Interviewer: A methionine in one helix of the target, bacterial dihydrofolate reductase, has several binder side chains gathered around it. The target reads: MRALSIVMVAAMAENRVIGRDGGMPWHLPADMARFRALTMGKPIIMGRLTHMSLGRVLDGRHNIVLSRQRGFETPDFHVSELAVVHSLEAAFEKARAVAPNDADEIAIIGGASVYEQALAVADRIHLTVVHASIEGDALFPELEPGTWREVSRSKRAADERNGYDMSFIELVRRSSASAELRESDGETA

The starting design is a 66-residue minibinder: PPPRRMSPARRREFLYLWFRVMRRARAEGNDEIARELMRLFRKYERTGSEDFFDDLLRLAEELERR

The predicted pose of the binder on its target:
């Protein structure tokens, strides 16, 4: 049985804005459809403001809400597809416990603090770039140069229902095995 | 004495109504009201004041008048 990969799923403007006032500052049905396709059937980890902004438990997915507030309440706390946890480690533990047998991934879906915390352990990023500079108060974390390899990119032009051009980008973390092999070849430590 | 934090029962009432209005705003694609609901929630979190019930009812009525 393989360990579950940790994937980040995010949409950001060109200036890295992902949110304003606790919500997304755009309405892009094509990105929402992609998000659903990338996350369906998987455990999804999110911060409490992201959960509040969605306004519901996302169907077909195990929703795990990370909150530092131990008294955080949502009217859906009794729904079997919702859990509230208080650390990222507890979120991963819960995600592994509830993952369906055919799930390969745990999805991180925001907001900014949760992306920042998960970045050190994420294996893959599905990143939508909305081709605009948009005013906002939440940012996607900067990615270290040389850490992430772009493995695919596609463009989608704006249309009547999607007001911005978008790029869909997949990034994978560069393998430490290549670095380990070089050290192995060159002598010990 | 000045208004203070809601009782536990009042907090549950506020949050149930808030979530119901947010769920409807999202279902109808009303991003403006959804943003106002988020601002209201953040003010509520800071103070817990019962005064925010009037604001919440106003947003609920505004959503219904669309």
């Amino acid at each position: 049985m393989r360990a579950l990969s940790i994937v980040m799923v995010a949409a950001m403007a060109e200036n890295r804005v992902i949110g304003r006032d606790g919500g997304m500052p755009w309405h892009l049905p094509a990105d929402m459809a992609r998000f659903r396709a990338l996350t369906m059937g998987k455990p999804i980890i999110m911060g409490r403001l992201t959960h509040m902004s969605l306004g519901r438990v996302l169907d077909g997915r195990h929703n795990i809400v990370l909150s530092r507030q131990r008294g955080f309440e949502t009217p859906d706390f009794h729904v079997s597809e919702l859990a509230v946890v208080h650390s990222l480690e507890a979120a991963f533990e819960k995600a592994r416990a509830v993952a369906p047998n055919d799930a390969d991934e745990i999805a991180i879906i925001g907001g900014a603090s949760v992306y920042e915390q998960a970045l050190a352990v994420a294996d893959r990023i599905h990143l939508t770039v909305v081709h605009a500079s948009i005013e906002g108060d939440a940012l996607f974390p900067e990615l270290e140069p040389g850490t992430w390899r772009e493995v695919s990119r596609s463009k989608r032009a704006a249309d009547e229902r999607n007001g911005y051009d978008m790029s869909f980008i997949e990034l994978v973390r560069r393998s430490s095995a290549s670095a380990e092999l070089r050290e192995s070849d060159g002598e010990t430590a | 004495p000045p208004p203070r934090r809601m009782s536990p029962a009042r907090r549950r009432e506020f949050l149930y109504l808030w979530f119901r209005v947010m769920r409807r705003a999202r279902a109808e694609g009303n991003d403006e009201i959804a943003r106002e609901l988020m601002r209201l929630f953040r003010k509520y979190e800071r103070t817990g004041s019962e005064d925010f019930f009037d604001d919440l009812l106003r947003l609920a009525e505004e959503l219904e008048r669309r």

Designer: That is target M52, met by binder W18 and F19 from helix 1, and M38 and F41 from helix 2. All structures and binding effects here are computed predictions, not experimental measurements. Each mutant is compared with the reference, the best design so far. Mutated residues are always the binder's, and their contact partners the target's.

Interviewer: M38 rests against G22, L49, M52 and S53. Does M to K at position 38 make a weaker binder?

Designer: Yes, far weaker by prediction, with no reliable pose. Lysine probably brings charge into a largely nonpolar spot.

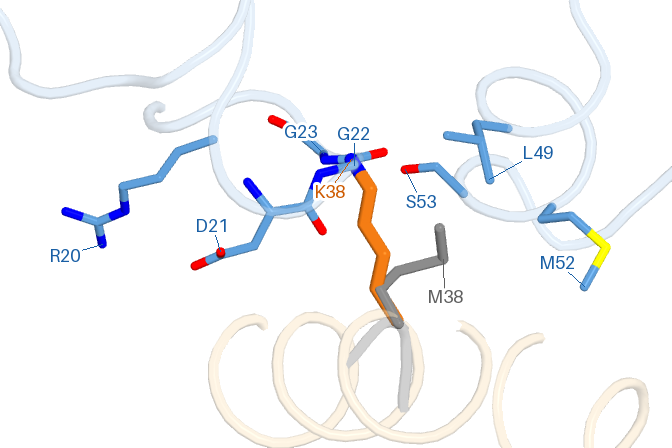
M to K at position 38, overlaid on the earlier pose near G22, L49, M52 and S53, with the old side chain gray, the new orange and target residues blue. Each close-up shows one of several predicted models, with close polar atoms joined by dashes; the text follows the consensus of the predictions, so the two can differ.

Interviewer: R23 forms a salt bridge with D76. Your best estimate for R to P at position 23?

Designer: It preserves binding, by this estimate. Proline lies against G55, and small contact gains nearby may offset the lost bridge. The reference stays.

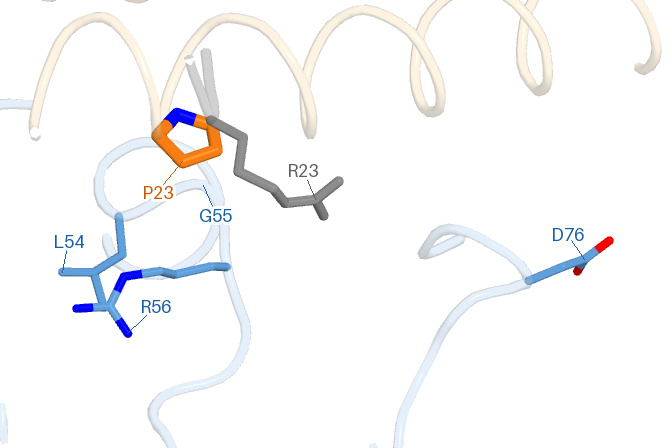
R to P at position 23, near G55 and D76.

Interviewer: R39 pairs with D21. Before I order R to S at position 39, does it hurt?

Designer: No, it's predicted to be essentially neutral. Serine only grazes D21, but binder R42 moves against it, perhaps compensating. It isn't kept.

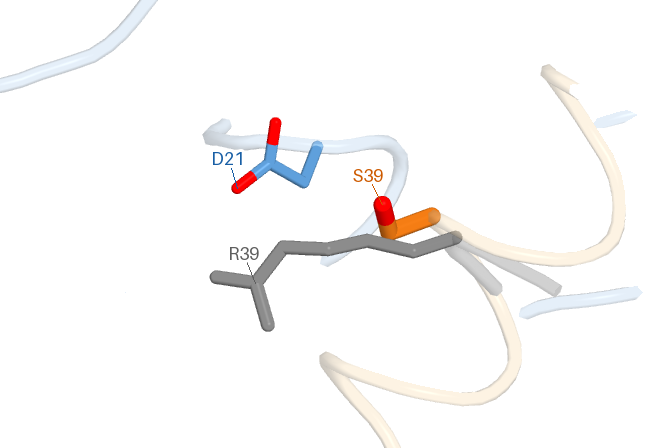
R to S at position 39, beside D21.

Interviewer: W18 and F41 both touch M52. Classify binding with W to E at position 18 plus F to Y at position 41.

Designer: Sharply decreased in the model, with no dependable placement. Charge beside M52 could be responsible, but this pair can't separate the mutations.

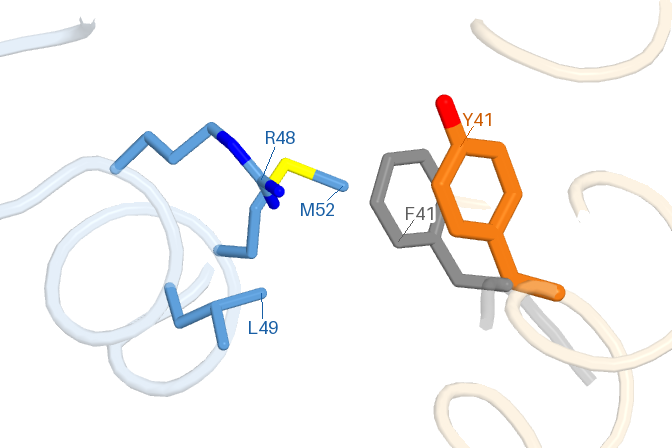
F to Y at position 41, overlaid on the earlier pose near R48, L49 and M52.

Interviewer: Is R to W at position 23, replacing the partner of D76, weaker?

Designer: Yes, predicted to be much weaker, and the pose is uncertain. Proline lost that bridge harmlessly, so bulk may be the trouble.

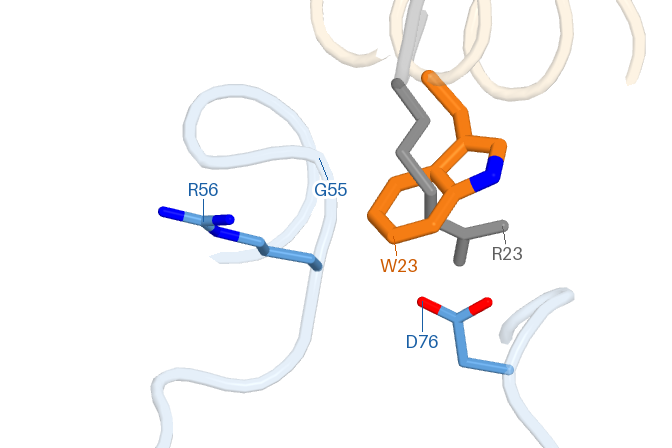
R to W at position 23, near G55, R56 and D76.

Interviewer: What's your estimate for M to F at position 38 with F to D at position 41, both neighbors of M52?

Designer: It weakens binding greatly, by this estimate, leaving no convincing pose. A rigid ring may crowd the site, or aspartate may spoil the nonpolar cover.

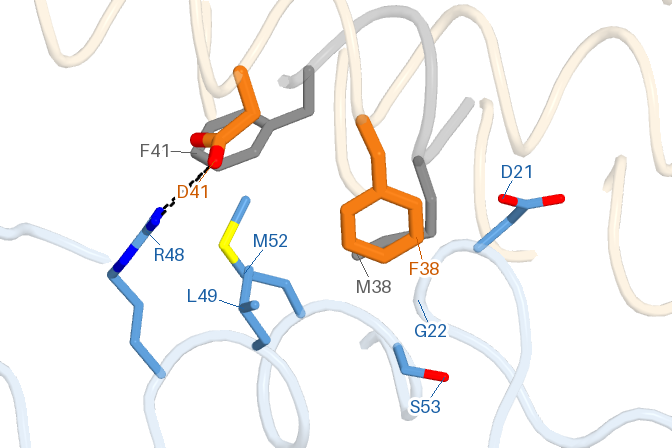
M to F at position 38 and F to D at position 41, near L49, M52 and S53.

Interviewer: Does F to Y at position 41 alone, changing that ring on M52, hurt?

Designer: No, it's predicted to help. Tyrosine keeps M52, adds L49 and hydrogen-bonds to R48, so it seems to suit this border between nonpolar and polar surface. That points to glutamate at 18 in the earlier pair. This becomes the reference.

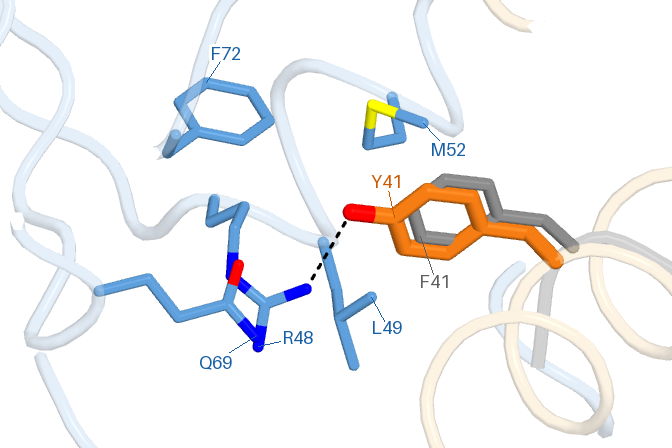
F to Y at position 41, near R48, L49 and M52.

Interviewer: R23 now bonds to the G55 backbone as well as D76. Classify R to L at position 23.

Designer: Computed binding is greatly decreased, without a trustworthy pose. Like tryptophan, leucine may fit poorly where compact proline was tolerated, though the contacts don't settle it.

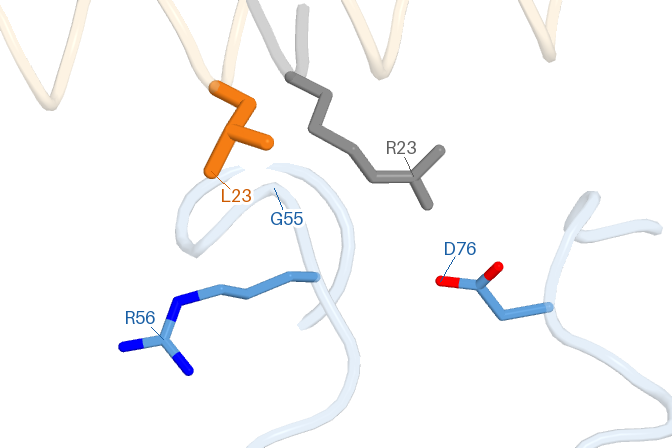
R to L at position 23, near G55, R56 and D76.

Interviewer: Take R to H at position 11, F to Q at 19, R to L at 35 and Y to F at 41. R11 has no steady partner, F19 touches H51, M52, T74 and P75, R35 sits near like-charged R20, and Y41 meets R48, L49 and M52. Weaker?

Designer: Yes, far weaker as modelled, with no clear docking. I suspect losing the ring at 19, but nothing isolates it.

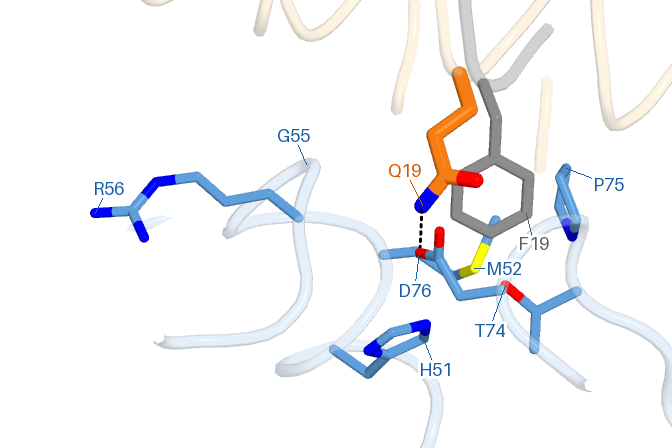
F to Q at position 19, near H51, M52, T74 and P75.

Interviewer: F19 and M38 flank M52. Your estimate for F to W at position 19 with M to E at 38?

Designer: A large predicted weakening, with no settled pose. Charge at 38 is again plausible, though tryptophan could also be too large.

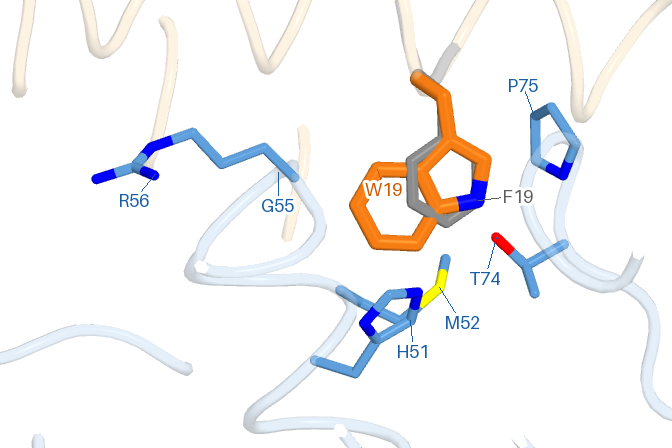
F to W at position 19, overlaid on the earlier pose near H51, M52 and P75.

Interviewer: Consider R to L at position 11, F to I at 19, M to L at 22 and Y to F at 41. M22 brushes M52, S53 and G55; the others sit as before. Does that hurt?

Designer: Yes, predicted binding suffers badly, and no credible pose emerges. All four replacements are nonpolar, so shape may matter as well as greasiness.

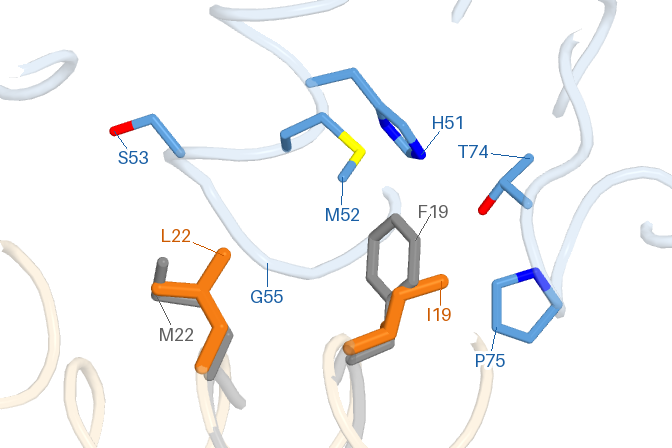
F to I at position 19 and M to L at 22, overlaid on the earlier pose near M52, G55 and P75.

Interviewer: Classify Y to I at position 16, W to I at 18, Y to D at 41 and R to E at 42. Y16 touches P75, W18 and Y41 cover M52, and R42 pairs with D137.

Designer: Heavily decreased by prediction, with no reliable placement. Two rings leave M52 and a charge reverses; any of these could contribute.

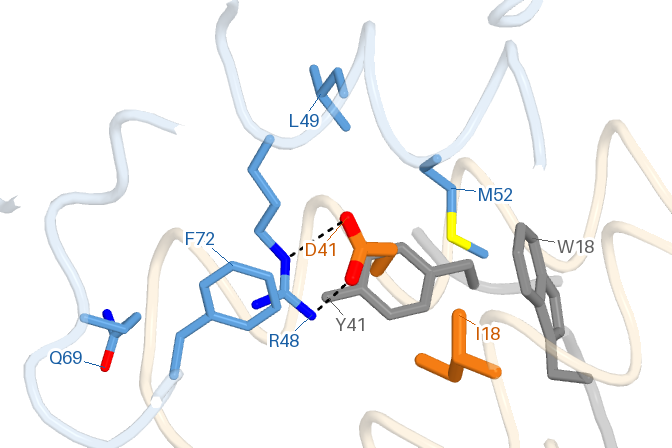
Y to D at position 41 and W to I at 18, near R48, L49 and M52.

Interviewer: Is W to Y at position 18, on M52, weaker?

Designer: Not weaker; predicted stronger, in fact. Tyrosine keeps the packing and hydrogen-bonds to the M52 backbone. Binder R11 gains a bridge to E73, and L15 reaches E73 and P75, although F19 loses T74 and Y41 its bond to R48. The smaller ring may seat helix 1 better. This is the new reference.

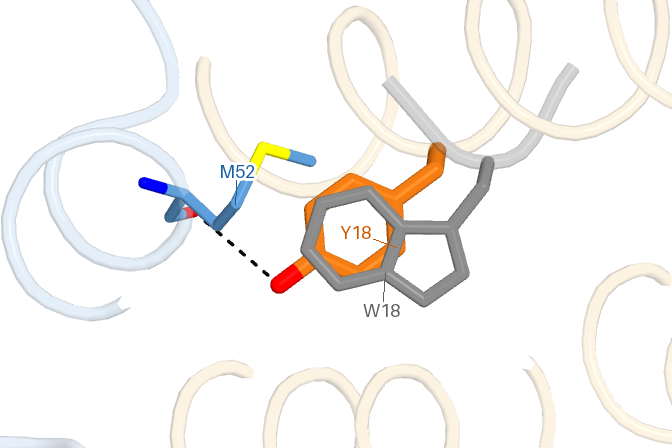
W to Y at position 18, beside M52.

Interviewer: E45 bridges to R48. Your estimate for E to D at position 45?

Designer: It weakens binding, by this estimate. Aspartate keeps the bridge and bonds to Q69, Y41 regains its R48 bond, and L15 loses E73. The contacts don't clearly explain the drop; shorter reach may matter.

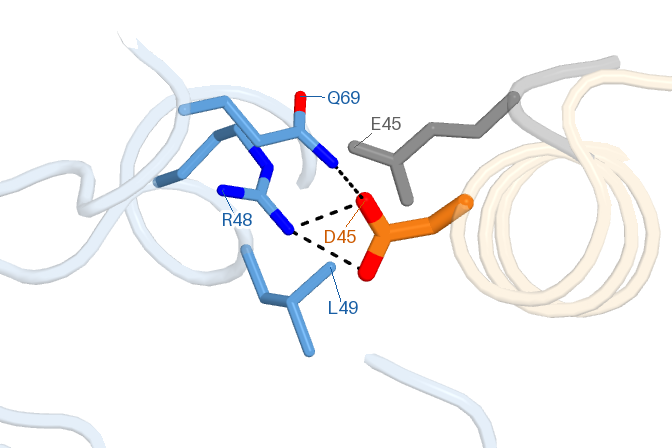
E to D at position 45, near R48 and Q69.

Interviewer: F19 now spans H51, M52, G55, R56, P75 and D76, while M38 keeps its original partners. Does F to N at position 19 with M to Q at 38 hurt?

Designer: Yes, severely in the prediction, which finds no firm pose. Two amides probably replace nonpolar packing poorly.

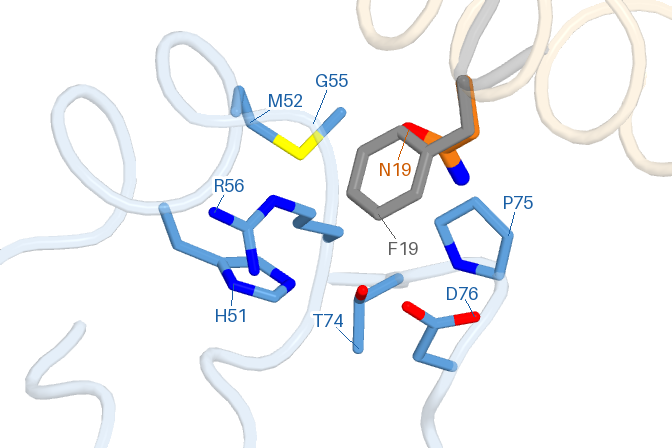
F to N at position 19, overlaid on the earlier pose near H51, M52 and P75.

Interviewer: Y16 touches P75, and E36 has no lasting partner. Classify Y to E at position 16 with E to D at 36.

Designer: Increased, by prediction. E16 still touches P75 and D36 gains nothing, so the contacts offer no explanation. Both join the reference.

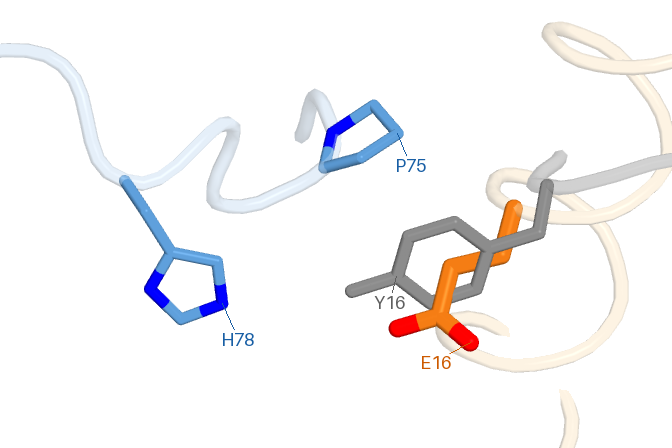
Y to E at position 16, near P75 and H78.

Interviewer: Take S to T at position 7, R to Q at 39, G to K at 48 and R to Q at 66. Only R39 has a steady partner, D21; the rest lie in binder loops. Weaker?

Designer: Not weaker; modelled as stronger. Q39 packs against D21 and hydrogen-bonds to it, while the others stay off the target. A neutral partner seems sufficient there, but no single mutation earns the credit. All four are kept.

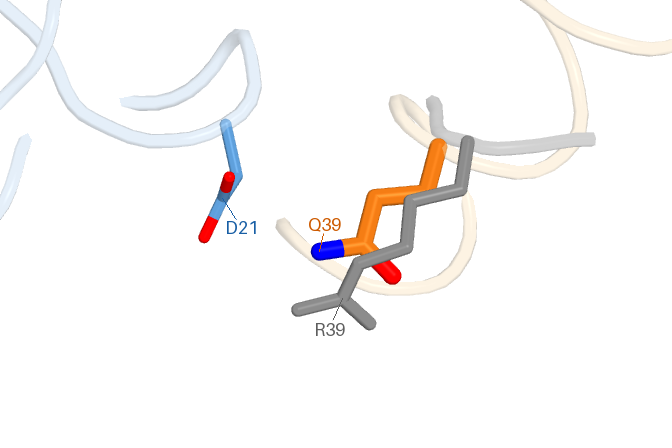
R to Q at position 39, beside D21.

Interviewer: Which design is best overall?

Designer: That last mutant, predicted to bind far better than the start, with a confident interface: PPPRRMTPARRREFLELYFRVMRRARAEGNDEIARDLMQLYRKYERTKSEDFFDDLLRLAEELERQ

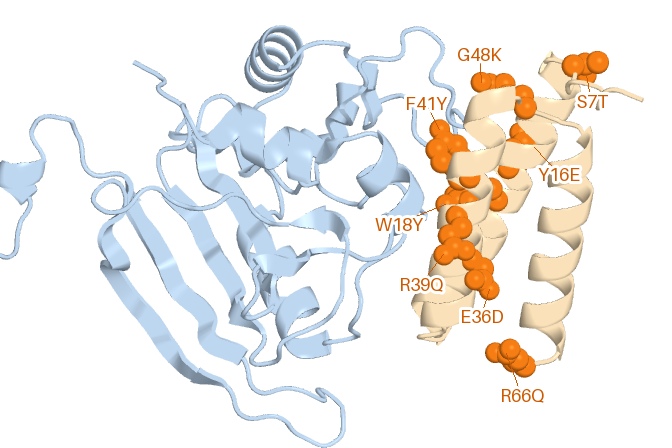
The final complex, target pale blue and binder pale orange, with side chains changed from the start as orange spheres.

Interviewer: What does this target want from a binder?

Designer: The predictions favor enclosing target M52 with binder Y18, F19, M38 and Y41: tyrosines offering packing and a hydroxyl, a phenyl ring reaching P75, and a flexible nonpolar chain. Around them, binder R11 pairs with target E73, R26 bonds to S53, Q39 to D21, and E45 pairs with R48, where glutamate beats aspartate.

They disfavor lysine at 38, tryptophan or leucine at 23, and probably glutamate at 18. Every mutant replacing F19 or M38, or putting aspartate at 41, fares far worse, though most carry other mutations too. Keep charge out of the cluster around M52, and put polar partners at its rim.